# Swaps in a minibinder against a Salmonella LuxR-type protein

A phenylalanine on one of the target's helices stood out in this site, with side chains from both helices of the starting binder gathered around its ring. The target was an HTH LuxR-type domain-containing protein from Salmonella, possibly just one domain of it, and the binder was 66 residues long. All structures and outcomes here came from computation, and none was measured at the bench.

Target sequence: MRRAKMNNPDKNKCIIVYSRHWSETFTIQGMYTLISPDTRVITCFSPDRLVESLSVYSTAPVILGILPHESIFLLSRLSPYLQQRHILLFGDEFNFVDRMAPFYFFKGDITFHAWKDKTIMKTRTILYDFLINKPLNRVPIQHIPVQPGVPDKDELIYHVNIYLCQMFLHHGVGENAGKVLLMLAYGFSTKEIARELGICTKTVSVYKYNGLALLGMETGSFNIYRGIIVRPVLQKYNYGEKSVKTGCSYNEKEINKSVIFHKEIKPITFPLSSNIAENDKI

Starting binder: SKIEKLERSFESQRRKYERMRKGLMEALAKAGGEERRRVEESIRELDDAMNFVYQDFLERKEELLS

Computed backbone of the complex, before any changes:
Amino acid sequence: MRRAKMNNPDKNKCIIVYSRHWSETFTIQGMYTLISPDTRVITCFSPDRLVESLSVYSTAPVILGILPHESIFLLSRLSPYLQQRHILLFGDEFNFVDRMAPFYFFKGDITFHAWKDKTIMKTRTILYDFLINKPLNRVPIQHIPVQPGVPDKDELIYHVNIYLCQMFLHHGVGENAGKVLLMLAYGFSTKEIARELGICTKTVSVYKYNGLALLGMETGSFNIYRGIIVRPVLQKYNYGEKSVKTGCSYNEKEINKSVIFHKEIKPITFPLSSNIAENDKI
Amino acid sequence: SKIEKLERSFESQRRKYERMRKGLMEALAKAGGEERRRVEESIRELDDAMNFVYQDFLERKEELLS
């Protein structure tokens, strides 16, 4: 019989906290000090410290203040340490890539909290619930990544993007809407998409709005650019290297502007089309 | 007692804030150019973060008093 010792969260409780933005780590620690002063909060201000802490506290719940779309190489590095762990991700907002990419790397309970949408009371409730609740059985992604190994960075991003395109189908995005979304993500205009697909611009707009809604995304061009597929130029962590402190610089907006107006990544007749055809299209 | 415990917890966080802010002000005094701008933004981020914790403290205190 499992009459586990219930509701003693302030004993043996240890939470690991890392954020790309150190002030968020400070905020979470401060809120936990108010919620449960006896809980040990292990604050990590670098990826190396995070990995070390995960190794030492192998079962501790983890709070990550990162945006997955820009953190693919960090997630890859963390993957062996985050399997079967209770994870809370927080950030300003989470687009489709942000919500799906972690499931490429981990099997486990992942909860998302966006600062943009939450009051202080809701944030406190989420942090308290994370402290006391058992890991939730979210519907985990059953996709098992290809053999363990360290593919080169381009190969890793390619496989993550294949996975993300497969997730279009799980969101009800059909083949035509999926093609429109991918071309929008690569910076094609509505007119260019209409010409390429042989449809009118009103039809492209319908696919755009319906597709973005199915992915739970707003229609802003910046969200489209960063929220549908993983982009190498947006990554804030280096592949196979330690910390990338310069990757957290204020130059992010300049880089994003440059890439948004530059069509370096061609639209792809992507495995999305062929993979979906196995069972029906996106 | 719960209010006193809450106030002690907040005071502990306030002291951490003051230590961090002092360090940033010292860095600001030494910084020039782009580094100075980054330190100024870090101070603003710290102040915003502490204000968030302070508002949470006020809400918790109000709940305990009612």
């Amino acid at each position: 019989m499992r009459r586990a010792k219930m509701n003693n969260p302030d004993k043996n409780k240890c939470i690991i906290v890392y954020s790309r933005h150190w002030s968020e780590t400070f905020t979470i620690q401060g809120m936990y000090t108010l919620i449960s002063p006896d809980t040990r909060v292990i604050t990590c201000f670098s990826p190396d410290r995070l990995v070390e802490s995960l190794s030492v506290y192998s079962t501790a719940p983890v709070i990550l203040g990162i945006l997955p779309h820009e953190s693919i190489f960090l997630l890859s590095r963390l993957s062996p340490y985050l399997q079967q762990r209770h994870i809370l991700l927080f950030g300003d907002e989470f687009n489709f890539v942000d919500r799906m990419a972690p499931f490429y790397f981990f099997k486990g309970d992942i909860t998302f909290h966006a600062w943009k949408d939450k009051t202080i009371m809701k944030t406190r409730t989420i942090l308290y619930d994370f402290l006391i609740n058992k890991p939730l059985n979210r519907v985990p992604i059953q996709h098992i990544p290809v053999q363990p190994g360290v593919p080169d960075k381009d190969e890793l991003i390619y496989h993550v993007n294949i996975y993300l395109c497969q997730m279009f189908l799980h969101h009800g995005v059909g083949e035509n809407a999926g093609k429109v979304l991918l071309m929008l993500a690569y910076g094609f205009s509505t007119k260019e998409i209409a010409r390429e697909l042989g449809i009118c611009t009103k039809t492209v707009s319908v696919y755009k709005y319906n597709g973005l809604a199915l992915l739970g995304m707003e229609t802003g061009s910046f969200n489209i650019y960063r929220g549908i597929i993983v982009r190498p130029v947006l990554q804030k962590y280096n592949y196979g290297e330690k910390s990338v402190k310069t990757g957290c610089s204020y130059n992010e907006k300049e880089i994003n502007k440059s890439v948004i107006f530059h069509k370096e990544i061609k639209p792809i007749t992507f495995p999305l089309s062929s993979n979906i055809a196995e069972n029906d299209k996106i | 007692s719960k209010i006193e415990k809450l106030e002690r917890s907040f005071e502990s966080q306030r002291r951490k804030y003051e230590r961090m802010r002092k360090g940033l002000m010292e860095a600001l005094a030494k910084a020039g150019g782009e580094e100075r701008r980054r330190v100024e933004e870090s101070i603003r981020e710290l102040d915003d973060a502490m204000n968030f914790v302070y508002q949470d403290f006020l809400e918790r205190k109000e709940e305990l008093l009612s």

That phenylalanine, F26, lay along a stretch of the target running from W22 to L34, while target I120 and R124 met the far end of the binder's second helix. A script chose the swaps, and each variant was built from the current lead and compared with it.

## S9N

S9N in the binder was expected to lower affinity for the target sharply. On the first helix, S9 had rested against target T33 and hydrogen-bonded to its backbone. The variant could not be placed reliably, so the contacts of N9 were unknown. The longer amide may have been unable to reproduce serine's short-range bond in this setting.

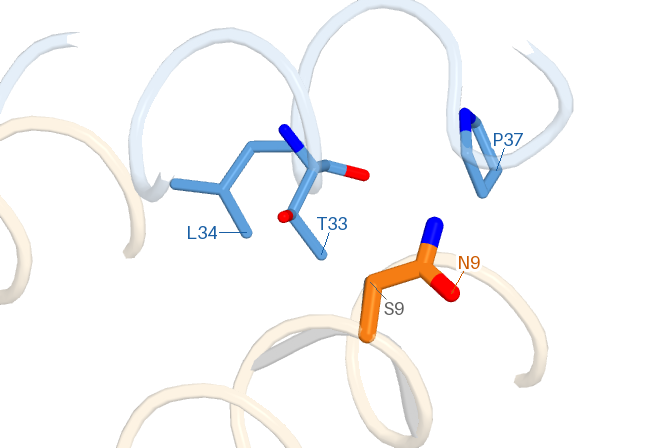
S9N near target T33, L34 and P37, overlaid on the earlier pose, with the old side chain gray, the new one orange and target residues blue. Here and below, any dashes link polar atoms that lie close in one sampled model; the discussion ignores those that don't recur across predictions.

## S42G, A49T and E63R

Upon S42G, A49T and E63R, the modelled complex formed far less readily, with no dependable binding position. Along the second helix, S42 had grazed target W22, A49 had sat against target S23 and F26, and E63 had formed a salt bridge with target R124. Glycine and threonine both suit helices poorly, and arginine would face a like charge, so any of these swaps could have contributed.

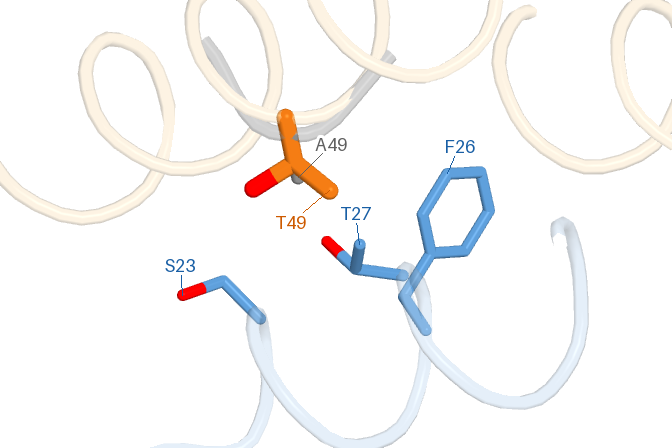
A49T overlaid on the earlier pose, beside target S23, F26 and T27.

## L24A

The model suggested that L24A left affinity far lower than before. Binder L24, on the first helix, had made no lasting contact with the target, and the variant had no clear pose, so contacts did not explain the result. The leucine may have helped hold the binder's helices together.

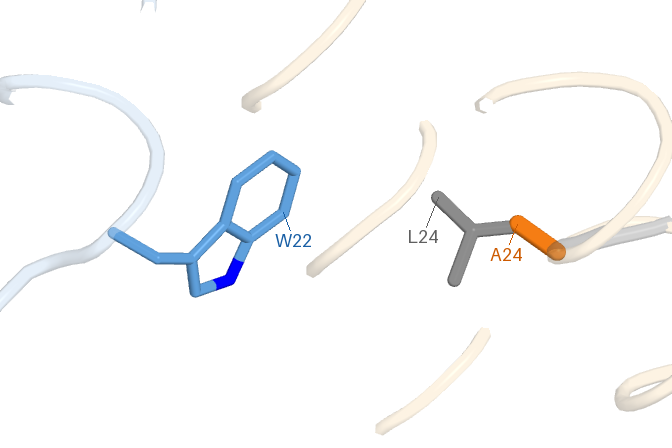
L24A overlaid on the earlier pose, with target W22.

## Y17V and E41L

Predicted affinity after Y17V and E41L was greatly reduced, and the binder's placement became uncertain. Y17 on the first helix had leaned on target F26, whereas E41 on the second had no regular partner on the target. Losing ring-to-ring packing was a plausible cause, though the new leucine's effect could not be separated from it.

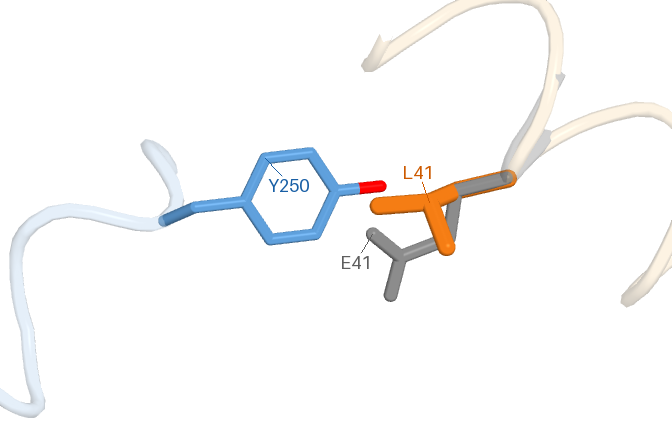
E41L overlaid on the earlier pose, with target Y250.

## S9N and Q13Y

For S9N with Q13Y, the model expected binding to rise. N9 gave up serine's hydrogen bond but lay against target T33 and P37. One turn along the helix, Y13 kept glutamine's contacts, bonding to the backbone of target F26 and covering F26 and G30. Elsewhere, binder M50 lost touch with F26, and binder E59 lost its salt bridge to target R124.

Since S9N alone had fared badly, tyrosine made the difference in this background, perhaps because a broad ring fitted the flat surface left by the target's glycine. Q13Y was never tried alone. This variant became the current lead.

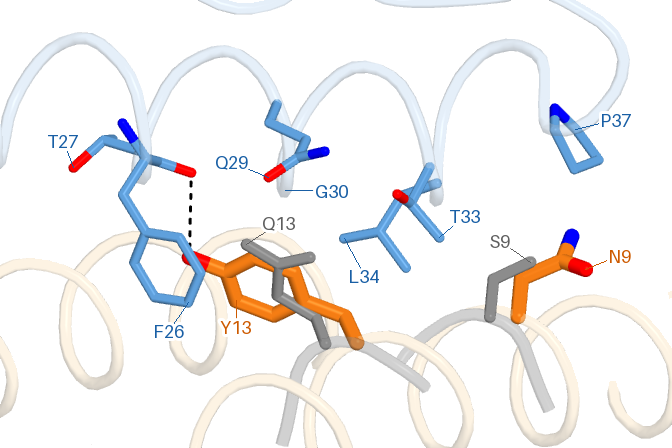
Q13Y and S9N beside target F26, G30, T33 and P37.

## V53P

V53P was expected to lower affinity steeply, and no trustworthy pose emerged. Binder V53 had nestled against target T27 and G30 in the middle of the interface. Proline lacks the backbone NH that a helix needs, and it probably distorted the second helix just where it met the target.

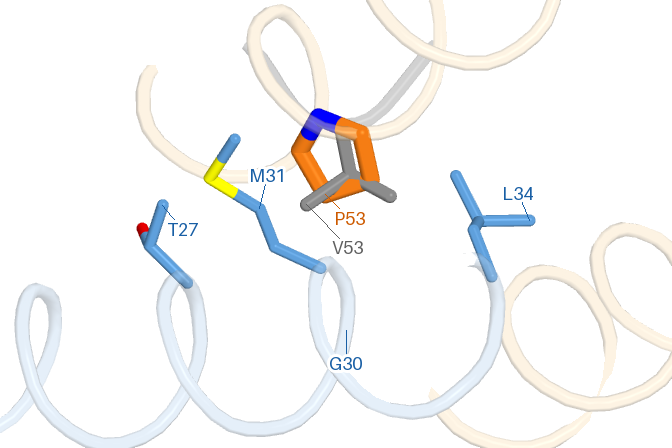
V53P overlaid on the earlier pose, facing target T27, G30, M31 and L34.

## L6Y, M20W and V53F

With L6Y, M20W and V53F, the complex was predicted to form much less readily and had no settled arrangement. Binder L6 had touched target L34, M20 had touched target W22 and F26, and V53 had lain close to the target helix. Each swap put a large ring into an existing contact, so crowding seemed likely, but no single swap could be blamed.

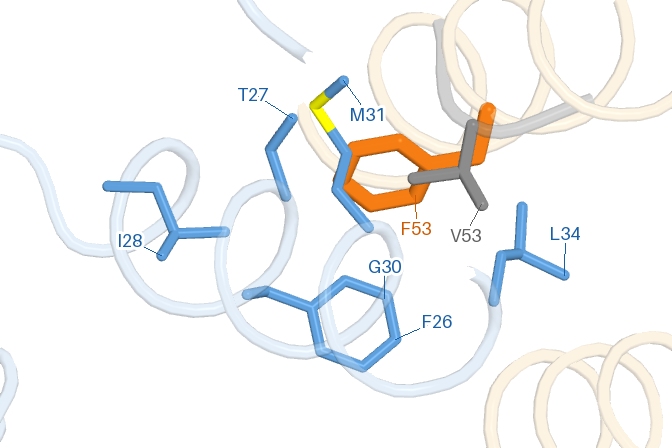
V53F overlaid on the earlier pose, near target F26, T27, G30 and M31.

## L46F

The model put affinity after L46F far lower than before. Like the leucine, F46 on the second helix pressed against target W22 and F26, but the binder shifted. Binder E59 even regained its salt bridge with target R124, so the contacts offered no obvious explanation. A rigid ring may have fitted between the target's aromatics less comfortably than leucine.

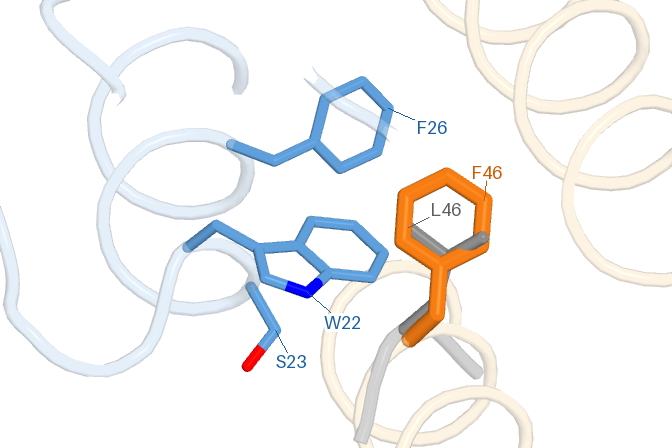
L46F beside target W22, S23 and F26, with the old binder overlaid on the new pose.

## K16I and F57G

Computed affinity after K16I and F57G was essentially unchanged. In the current lead, K16 had touched target F26 and hydrogen-bonded to target Q29, whereas I16 met target Y250 in a shifted pose. F57 had covered target L34, and G57 only brushed L34 and I282.

Binder V53 now reached L34 and A49 settled against F26, while Q55 left target I120. The new packing may have offset the losses. Neither swap was carried forward.

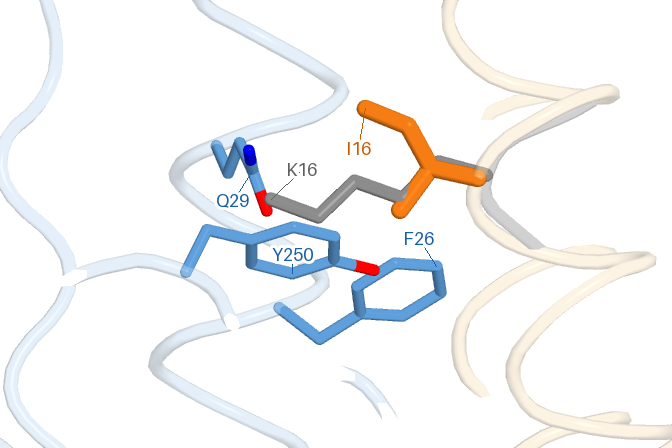
K16I with target F26, Q29 and Y250, the old binder overlaid on the new pose.

## A49I and E63R

For A49I with E63R, the model expected binding to fall a long way. A49 had only skimmed target S23, F26 and T27. I49 sat firmly on S23 and F26, while R63 lost glutamate's salt bridge to target R124 and found no steady replacement.

The binder moved. Its N9, Y13 and K16 gained contacts with target P37, Q29 and T43 respectively, but its F10, Y17 and F52 came away from target L34, F26 and T27. Both variants carrying E63R had also enlarged position 49, so charge and bulk remained equally possible explanations.

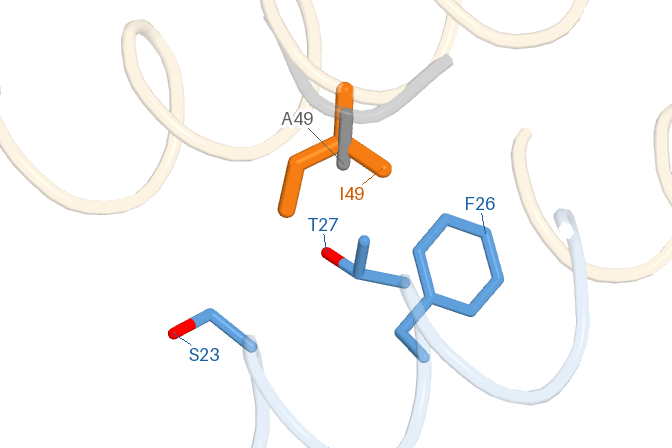
A49I beside target S23, F26 and T27, with the old binder overlaid on the new pose.

## E59Q

E59Q in the binder was expected to raise affinity. In the current lead, E59 on the second helix had rested on target I120 without a salt bridge. In a shifted pose, Q59 made only light contact with target I120, M121 and R124. Those contacts hardly explained the gain, though removing an unpaired charge beside a hydrophobic residue may have helped. This variant became the current lead.

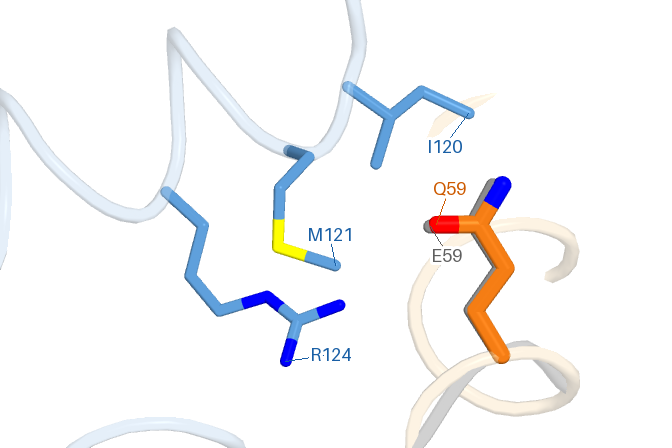
E59Q near target I120, M121 and R124, with the old binder overlaid on the new pose.

## D56L

Upon D56L, the modelled complex formed about as readily. Binder D56 had paired with target R124 while lying against target M31, L34 and I120. As the pose shifted, L56 kept those neighbours and added target I35, but could only pack against R124. Extra hydrophobic contact apparently balanced the lost salt bridge. The current lead kept its aspartate.

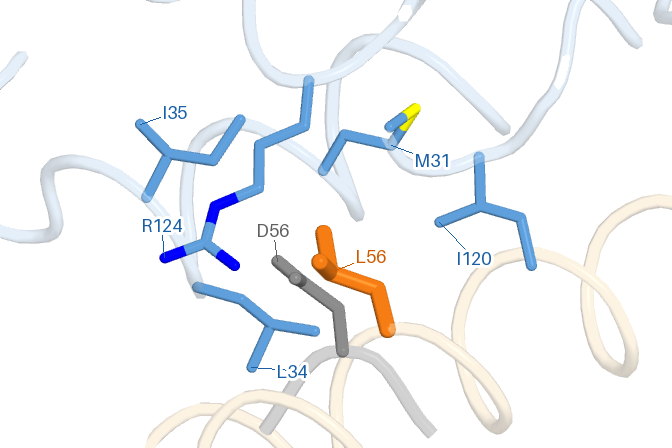
D56L among target M31, L34, I35, I120 and R124.

## L24Y and L46R

The model suggested that L24Y and L46R left affinity far below that of the current lead, with no convincing pose. Binder L24 still had no stable target contact, while L46 had lain on target W22 and F26. Each position had now fared badly with two different replacements, consistent with a preference for leucine, although this pairing could not show which swap cost more.

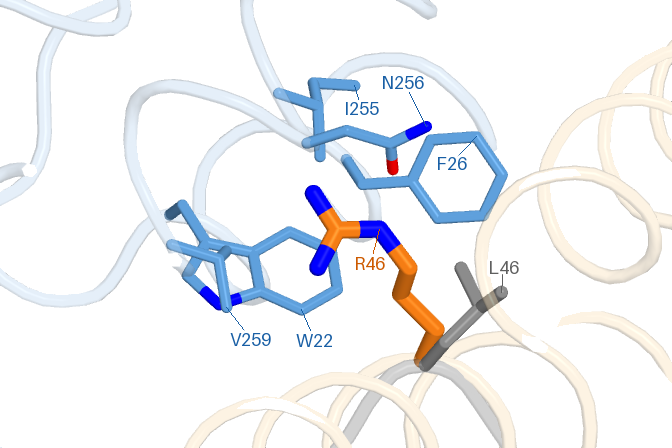
L46R overlaid on the earlier pose, near target W22 and F26.

## K2E, F52Y and R60L

Predicted affinity after K2E, F52Y and R60L was improved. Binder position 2 stayed clear of the target with either side chain. Y52 kept phenylalanine's contacts with target T27, M31 and I120, and traded T123 for W115. R60 had hydrogen-bonded to the backbone of target L34 but placed its positive charge beside target R124, whereas L60 simply packed against both.

Binder V53 also gained target L34, and D56 lost target M31. Relief of charge repulsion and the new aromatic contact were both plausible benefits, but neither was tested alone. All three swaps were kept.

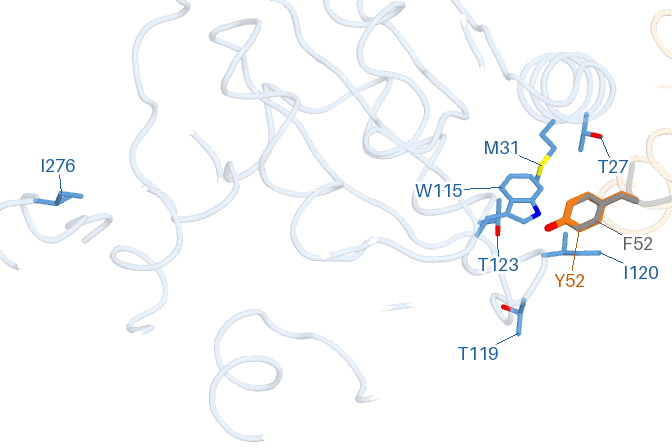
F52Y among target T27, M31, W115, I120 and T123.

## The resulting design

That last variant was the best overall, carrying K2E, S9N, Q13Y, F52Y, E59Q and R60L. Its predicted binding was far better than that of the starting binder, and its interface was modelled with confidence.

Final binder: SEIEKLERNFESYRRKYERMRKGLMEALAKAGGEERRRVEESIRELDDAMNYVYQDFLQLKEELLS

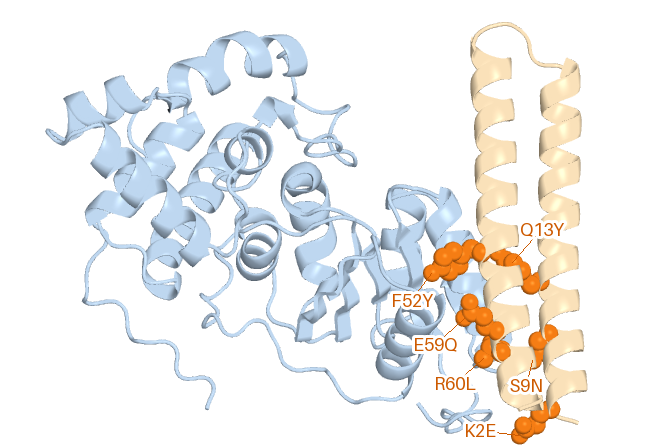
The whole final complex, with the target pale blue, the binder pale orange and side chains that differ from the start as orange spheres.

## What the predictions favored

The predictions favored aromatic and aliphatic cover for target W22 and F26, supplied by binder Y13, Y17, M20 and L46, with E45 hydrogen-bonding to W22. Compact V53 suited target T27 and G30, and Y52 reached toward target M31, W115 and I120. Target L34 was surrounded by hydrophobic binder residues L6, F10, V53, F57 and L60. N9, against target T33 and P37, was favored only alongside Y13.

Around target R124, the preferred arrangement was acidic binder residues at 56 and 63 with neutral ones at 59 and 60, although leucine served about as well at 56. The predictions argued against proline at 53, phenylalanine at 46 and trimming L24, even though it made no steady target contact. Less certainly, because the swaps came in groups, they discouraged positive charge near target R124, losing the ring at binder position 17, and adding bulk at 6, 20, 49 or 53.